Antibody variants against a dinitrogenase iron-molybdenum cofactor biosynthesis domain-containing protein

The target was a dinitrogenase iron-molybdenum cofactor biosynthesis domain-containing protein: MKLVIPTNTKKGLDDKIADHFGRCQTYTFLNEKGEVVEIINNTSEHMGGKGLPPELMKKHGARVLLCGDIGPRAINLCQELGIEVYVCQAETVREIFKMWKNNKLKKAGAEDACEEHRI

The starting antibody Fv, with its heavy chain (HC) and light chain (LC) each numbered sequentially, was: VH: QVQLVQSGAEVKKPGASVKVSCKAFGYDLGKGIIHWVRQAPGQGLEWVGWILPLYGFTNYAQKFQGRVTMTRDTSISTAYMELSRLRSDDTAVYYCARLDLRNVGKIIWGQGTMVTVSS VL: DIQMTQSPSSVSASVGDRVTIACRASESIYTFLNWYQQRPGKAPQLLIYAASNLGSGVPSRFSGSGSGTDFTLTINSLQPEDFATYYCQQFLRMIYTFGGGTKLEIK

Predicted complex (target, then binder):
């Protein structure tokens, strides 16, 4: 089982969480122990590639998305693809993972989304 | 003018297999999820599984694990569901349905395929 | 597994009536619930997605509400074409489960 965090560099646990889950430069993948298992470039159609960001996340085995902000359509799409979404204002990958591991994050429903970040 | 057209009715004996096709017209097969749902005569709806045609990922209801295979051929815009080791209680109408990943409020259904399993 | 319980299993009503159909999940599914309408002899059609959002082309007399475990479909001012069977369906964690259905019959 993998978690995914939108990021903009390949710094791993010390990387900052990207402002936009779908227009970020990279995706950082962790295992359940919080170890970095993969960092990929965002090749989704938002960045000129193909497929939606949740499809790219699913392709790489993500089951949990930890992010700072996400739109309601994206939350529903993640859920359709079996990706649970947790939203929290955290600065780094390490920080948001620690909060998730300690049950400090709220699982997002469509009503928790920011309207401005629609897919 | 989006449309899903399914293959015709089938009569099968117990122990046989059936492969139902679902051809998409008017849209890119790789931009949706294809669900398969069945309905036995006089009964409710039962989810069989889904396929994400972009990458070929599948997810099956536990009841059908080991007996169902969902595939696609993007070159002819067609999804398939194959069910093996047929039993009389597999007699049902089998529907394909496409969830538009770019508009999750829109689902297009095929017309259904009656599969009758009898000795 | 998540069980979905619909009530009532059937209801009789007249054109112009207001009808409410309930769906209960065995654990919290947040808002990850859809409603479908199925007319006799036809494929199902999406009515409501994610608990409360109207599907494409669905008349405004349909509405959905609820979150967590308890969900409601409401039909205001029944029309002749609304006599059908209604299903709820959860989509939490890649497992999709339909409720048992509610048959809406003309009185």
């Amino acid at each position: 089982m993998k978690l995914v965090i939108p990021t903009n560099t390949k710094k791993g646990l010390d990387d900052k969480i990207a402002d936009h889950f779908g227009r970020c430069q990279t995706y950082t993948f962790l295992n359940e122990k919080g170890e970095v298992v993969e960092i990929i470039n965002n090749t989704s159609e938002h960045m000129g590639g193909k497929g939606l960001p949740p499809e790219l996340m699913k392709k790489h085995g993500a089951r949990v998305l930890l992010c700072g902000d996400i739109g309601p359509r994206a939350i529903n799409l993640c859920q359709e693809l079996g990706i649970e979404v947790y939203v929290c204002q955290a600065e780094t990958v390490r920080e948001i993972f620690k909060m998730w591991k300690n049950n400090k994050l709220k699982k997002a429903g469509a009503e928790d989304a920011c309207e401005e970040h629609r897919i | 003018q989006v449309q899903l057209v399914q293959s015709g009715a089938e009569v099968k004996k117990p122990g046989a297999s059936v492969k139902v096709s679902c051809k998409a017209f008017g849209y890119d097969l790789g931009k949706g999820i294809i669900h398969w749902v069945r309905q036995a005569p006089g009964q409710g709806l039962e989810w069989v599984g889904w396929i994400l045609p972009l990458y070929g990922f599948t997810n099956y209801a536990q009841k059908f694990q080991g007996r169902v295979t969902m595939t696609r051929d993007t070159s002819i815009s067609t999804a398939y569901m194959e069910l093996s080791r047929l039993r009389s209680d597999d007699t049902a109408v089998y529907y394909c349905a496409r969830l538009d990943l770019r508009n999750v409020g829109k689902i297009i259904w095929g017309q259904g395929t009656m599969v009758t399993v009898s000795s | 597994d998540i069980q979905m319980t619909q009530s009532p299993s059937s209801v009789s009503a007249s054109v112009g009536d207001r009808v409410t159909i309930a769906c209960r999940a065995s654990e919290s599914i947040y808002t990850f619930l859809n409603w479908y309408q199925q007319r006799p002899g036809k494929a199902p059609q999406l009515l409501i997605y994610a608990a409360s959002n109207l599907g494409s082309g669905v008349p405004s007399r349909f509405s959905g509400s609820g979150s967590g475990t308890d969900f409601t479909l409401t039909i205001n001012s029944l029309q002749p074409e609304d006599f059908a069977t209604y299903y709820c369906q959860q989509f939490l964690r890649m497992i999709y489960t339909f409720g048992g259905g509610t048959k809406l019959e003309i009185k």

All structures and binding outcomes here were predicted by modelling the interface, and none was measured.

The first candidate changed HC Phe57 to Leu in CDR-H2, where the ring had rested on target Lys58 and Lys59. It was predicted to bind far more tightly and became the parent, the base for further mutations. Leucine kept both contacts and HC Trp50 reached target Lys58, although HC Ile33 and Leu54 lost contacts. A smaller hydrophobic group probably fitted the lysines' carbon chains better.

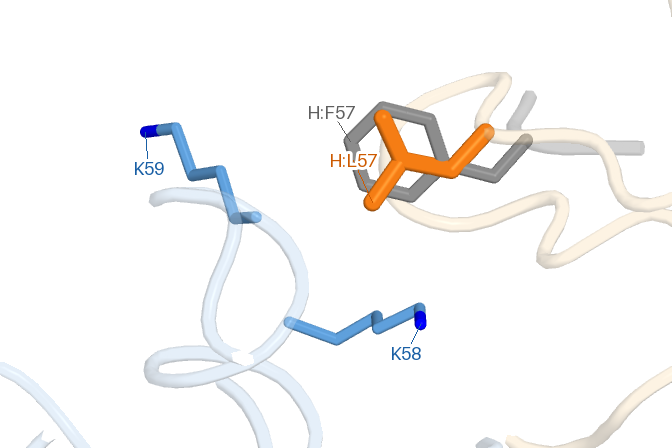
HC Phe57 to Leu beside target Lys58 and Lys59, with the old side chain gray, the new one orange and target residues blue. In every panel, a dashed line is a polar contact in that particular model; some don't hold up in repeat predictions, and the text doesn't count them.

The next candidate changed HC Val104 to Leu in CDR-H3, where valine had made no lasting contact. The calculation favored it, and it became the parent. Leucine lay against target Asn76, Leu77 and Glu80, and HC Arg102 gained a backbone hydrogen bond with target Arg73. The extra length apparently let it reach this helix.

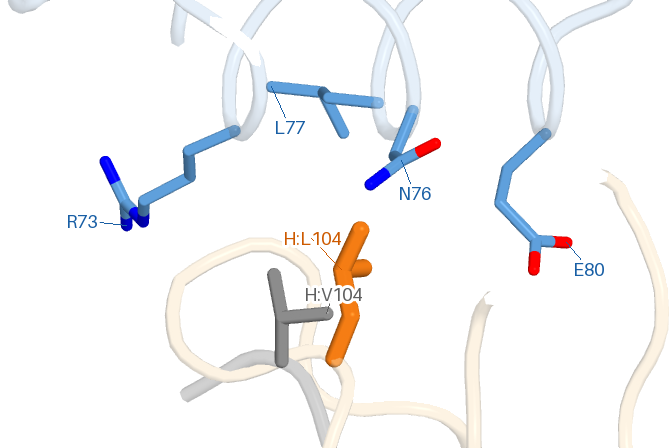
HC Val104 to Leu, with target Arg73, Asn76, Leu77 and Glu80.

HC Leu99 to Phe altered a CDR-H3 residue that sat against target Glu80. Predicted binding was about the same, so the parent stayed. The ring still met Glu80, while LC Tyr49 gained target Asn76 and LC Tyr30 lost target Gly109, perhaps an even trade.

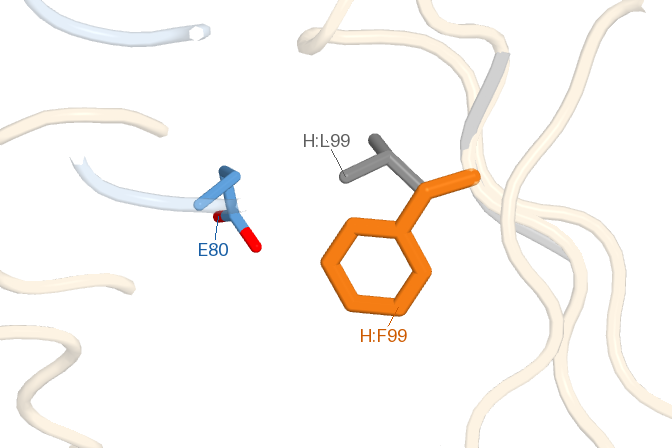
HC Leu99 to Phe, with target Glu80.

HC Arg102 to Glu reversed a charge in CDR-H3. Besides its backbone bond with target Arg73, the arginine had formed a salt bridge with target Glu45 and leaned on target Leu52. The mutation was predicted to diminish binding and was dropped. Glutamate only grazed Arg73, and HC Lys31 took over the bridge to Glu45, which seemingly did not make up for the losses.

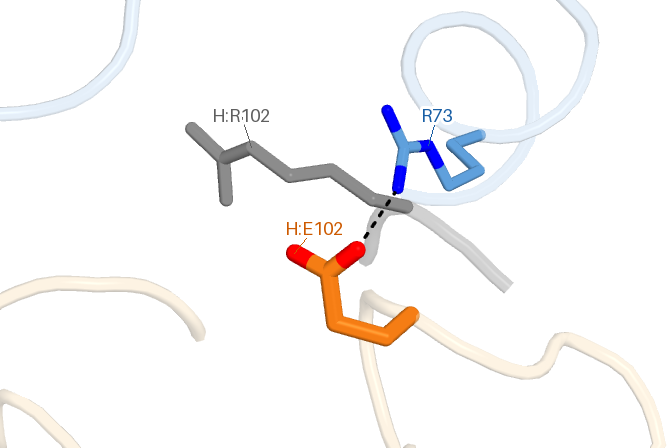
HC Arg102 to Glu near target Arg73, with the parent laid onto the new pose.

HC Tyr55 to Gln replaced a CDR-H2 ring that lay across target Glu55 and Lys59. The calculation strongly disfavored it, and tyrosine stayed. No reliable bound structure emerged, so there were no new contacts to read. A slim, polar amide may have been unable to cover the helix as the ring had.

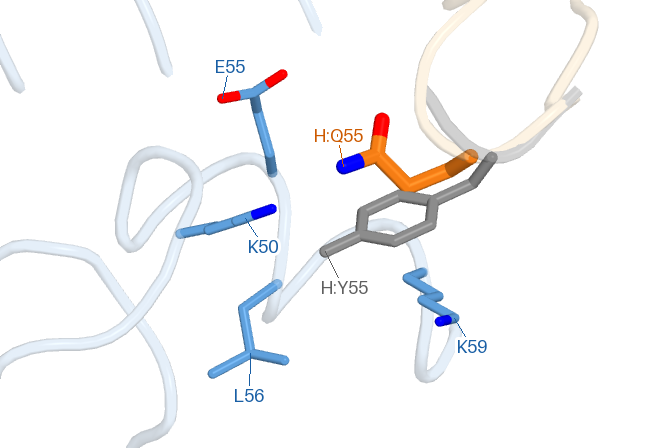
HC Tyr55 to Gln, with target Lys50, Glu55, Leu56 and Lys59.

HC Arg102 to Lys put a different positive group at the position contacting target Glu45, Leu52 and Arg73. This candidate was predicted to bind far more weakly and was set aside. Lysine kept only the backbone bond with Arg73. HC Lys31 again bridged to Glu45, but HC Leu101 lost target Glu55 and Leu77, and HC Leu104 also left Leu77. Since lysine fared worse than glutamate, charge alone could not explain the results. Arginine's reach and flat guanidinium group probably helped seat the loop.

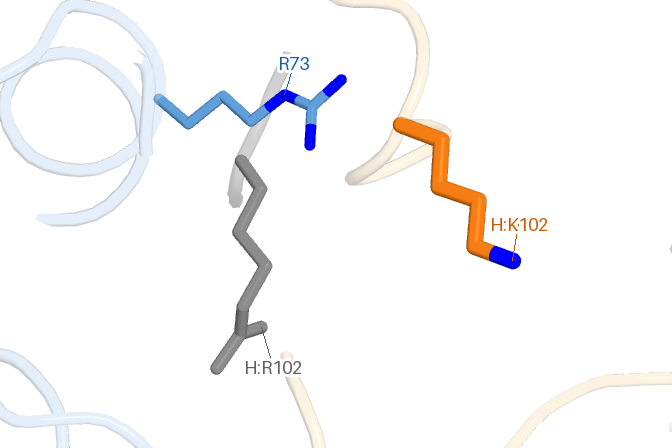
HC Arg102 to Lys near target Arg73, with the parent laid onto the new pose.

LC Phe32 to His changed a CDR-L1 ring that touched target Ile75 and Gln79. It was disfavored by the calculation and not kept. Histidine held Gln79 but lost Ile75, and HC Leu52 lost target Leu81. The smaller, more polar ring was likely a poorer partner for isoleucine.

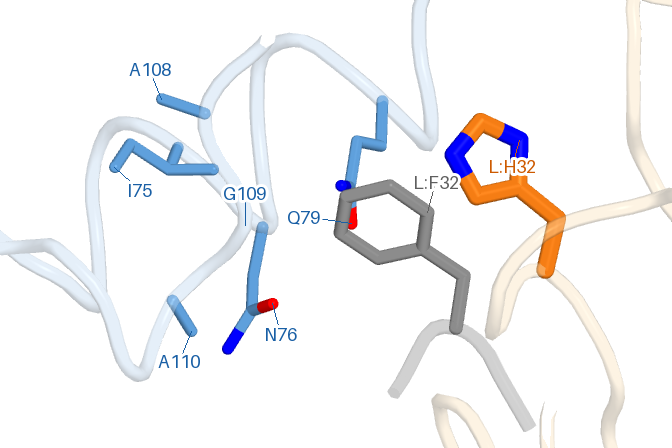
LC Phe32 to His, with target residues including Ile75, Asn76 and Gln79.

HC Leu101 to Val shortened a CDR-H3 side chain resting on target Glu55 and Leu77. The calculation saw little difference, and leucine remained. Valine kept both contacts and added target Leu52. Elsewhere, HC Trp50 gained a hydrogen bond to the target Glu80 backbone while HC Arg102 lost its bond with target Arg73, among other shifts that appeared to cancel.

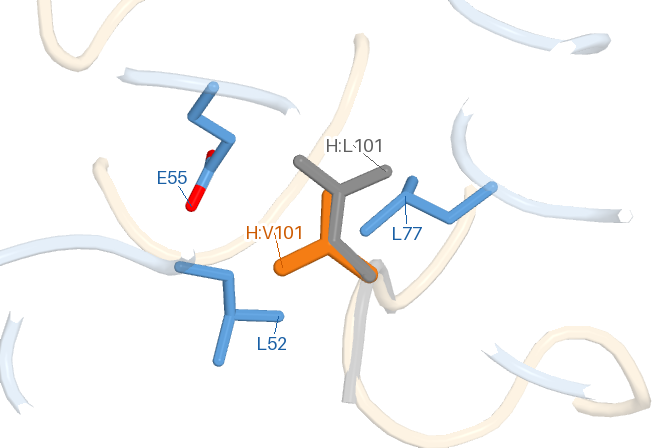
HC Leu101 to Val, with target Leu52, Glu55 and Leu77.

HC Leu52 to His, in CDR-H2, replaced a side chain that met target Glu55 and Leu81. It was predicted to diminish binding sharply and was discarded. The antibody could not be placed on the target with confidence. Possibly a rigid, polar ring was hard to accommodate beside the hydrophobic Leu81.

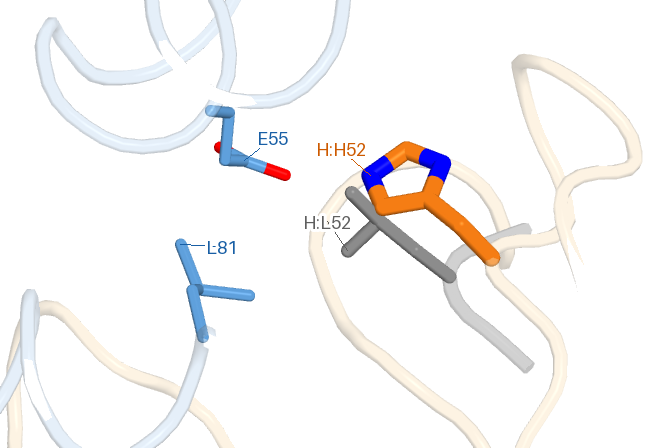
HC Leu52 to His near target Glu55 and Leu81, with the candidate laid onto the parent's pose.

LC Phe32 to Ser put a small hydroxyl side chain where the ring met target Ile75 and Gln79. The candidate was predicted to bind more weakly, so phenylalanine stayed. Serine hydrogen-bonded to Gln79 but gave up the packing, and LC Arg93 came near the like charge of target Lys107. Both serine and histidine lost Ile75, suggesting that hydrophobic coverage mattered more here than a polar bond.

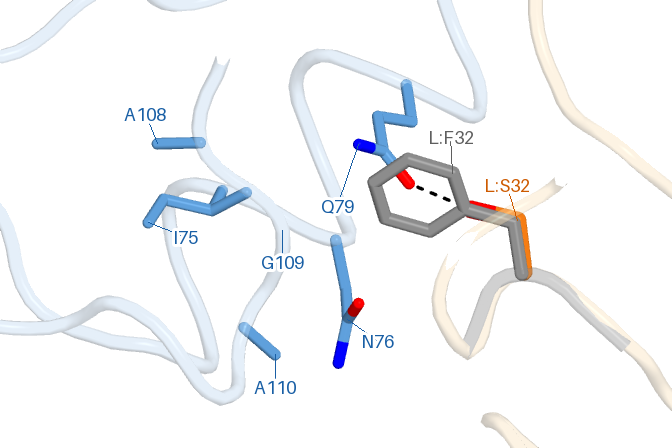
LC Phe32 to Ser, with target residues including Ile75, Asn76 and Gln79.

HC Leu57 to Asp introduced a negative charge where the parent's leucine lay against target Lys58. The calculation disfavored it by a wide margin, and leucine was retained. No dependable complex was modelled. Taken with the earlier result for phenylalanine, this suggested that the site suited a mid-sized nonpolar group, despite the positive charges nearby.

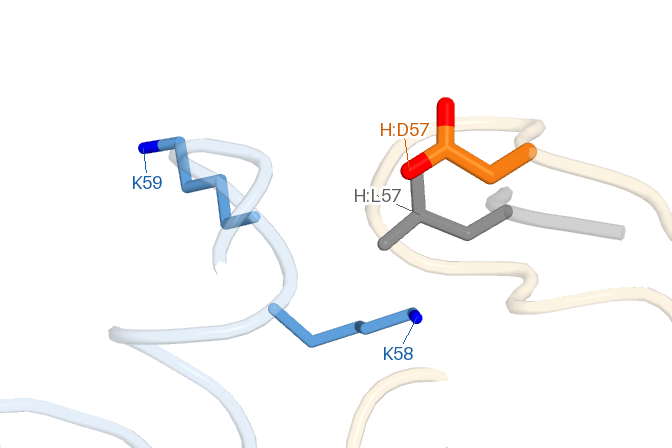
HC Leu57 to Asp near target Lys58 and Lys59, with the candidate laid onto the parent's pose.

HC Gly30 to Thr added a side chain in CDR-H1, where glycine had only brushed target Glu55. It was predicted to boost binding, and this candidate became the parent. Threonine made equally little contact, and HC Arg102 lost its backbone bond with target Arg73, so the contacts did not explain the gain. A less flexible loop was one possibility.

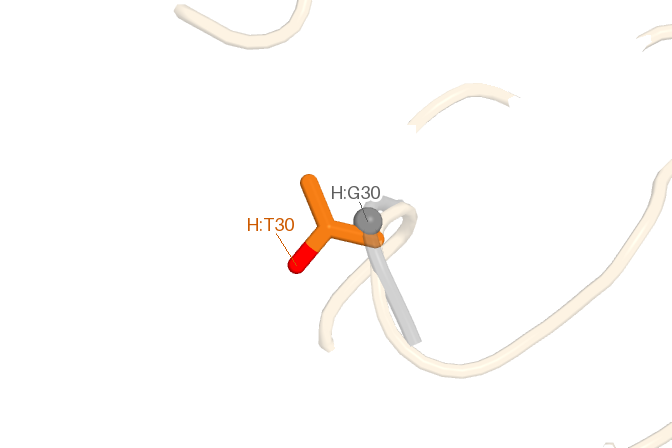
HC Gly30 to Thr, with no target residue close enough to be drawn.

LC Phe91 to Tyr added a hydroxyl to a CDR-L3 ring lying on target Gln79 and Glu80. Predicted binding hardly moved, and the parent stood. Tyrosine kept those contacts and added a hydrogen bond and packing with target Asn76, plus a backbone bond to Gln79, while HC Leu104 lost Glu80. The new bonds may only have repaid the cost of taking polar groups out of water.

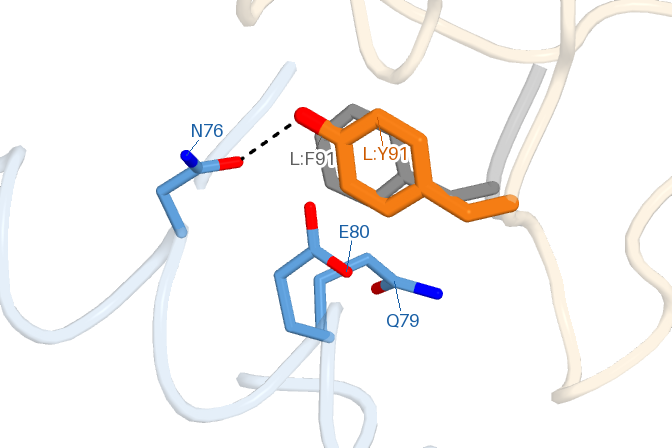
LC Phe91 to Tyr, with target Asn76, Gln79 and Glu80.

HC Tyr55 to Arg placed a positive charge where the ring spanned target Glu55 and Lys59. The candidate was predicted to bind much more weakly and was not carried forward. As with glutamine, its placement on the target was uncertain. Together, the two results hinted that this spot needed tyrosine's flat surface more than a flexible polar group.

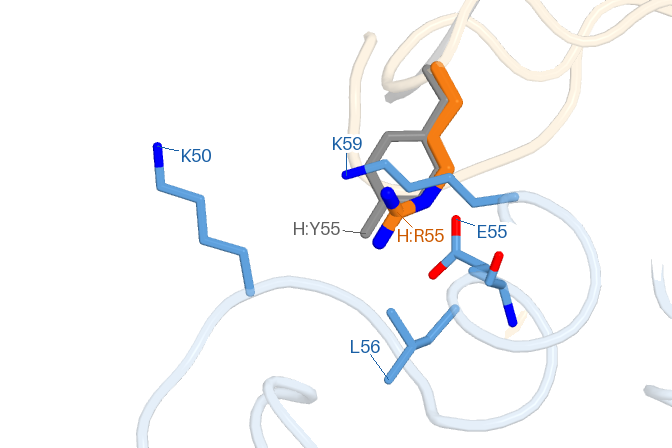
HC Tyr55 to Arg near target Lys50, Glu55, Leu56 and Lys59, with the candidate laid onto the parent's pose.

Another candidate combined HC Ile33 to Leu in CDR-H1 with LC Met94 to Gly in CDR-L3. The isoleucine had skimmed target Glu80 and Leu81, and the methionine had rested on target Lys58 and Gly82. The pair was predicted to boost binding, and both were kept. HC Leu33 settled against Leu81, while LC Gly94 formed a hydrogen bond between its backbone and that of target Gln79. LC Arg93 gained a backbone bond to Gln79, and LC Tyr96 bonded to and packed against Glu80, which HC Leu104 left. Glycine may have let its loop approach the helix, but neither mutation was tried alone, so neither could be given the credit.

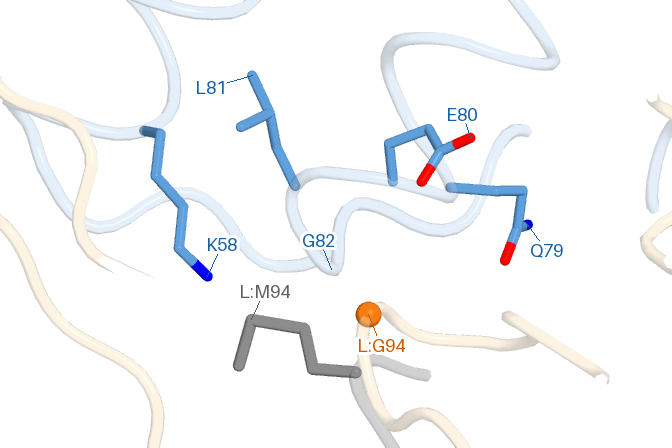
LC Met94 to Gly, with target Lys58, Gln79, Glu80, Leu81 and Gly82.

The best design overall carried HC Gly30 to Thr, Ile33 to Leu, Phe57 to Leu and Val104 to Leu, together with LC Met94 to Gly. It was predicted to bind far more tightly than the start, through a confidently modelled interface.

Its sequence was: VH: QVQLVQSGAEVKKPGASVKVSCKAFGYDLTKGLIHWVRQAPGQGLEWVGWILPLYGLTNYAQKFQGRVTMTRDTSISTAYMELSRLRSDDTAVYYCARLDLRNLGKIIWGQGTMVTVSS VL: DIQMTQSPSSVSASVGDRVTIACRASESIYTFLNWYQQRPGKAPQLLIYAASNLGSGVPSRFSGSGSGTDFTLTINSLQPEDFATYYCQQFLRGIYTFGGGTKLEIK

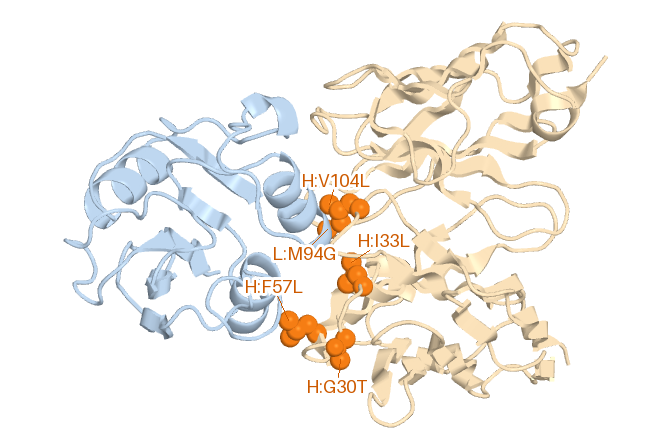
The whole final complex, with the target pale blue, the antibody pale orange and side chains that differ from the start as orange spheres.

Against this target, the predictions favored nonpolar and aromatic side chains laid along two helices, even over charged residues. The helix bearing target Glu55, Lys58 and Lys59 was best served by tyrosine at HC 55 and leucines at HC 52 and 57. The helix spanning target Arg73 to Leu81 suited leucine at HC 104 and phenylalanine at LC 32, while arginine at HC 102 tied it to the loop holding target Glu45. Threonine at HC 30 was also favored, as was the pairing of HC Leu33 with LC Gly94, which came with hydrogen bonds from CDR-L3 to target Gln79 and Glu80. HC 99, HC 101 and LC 91 each tolerated a similar residue without gain. The calculation argued against replacing HC Arg102, even with lysine, and against trading the packing at HC 52, 55 and 57 or LC 32 for polar or charged side chains, even where an opposite charge lay nearby.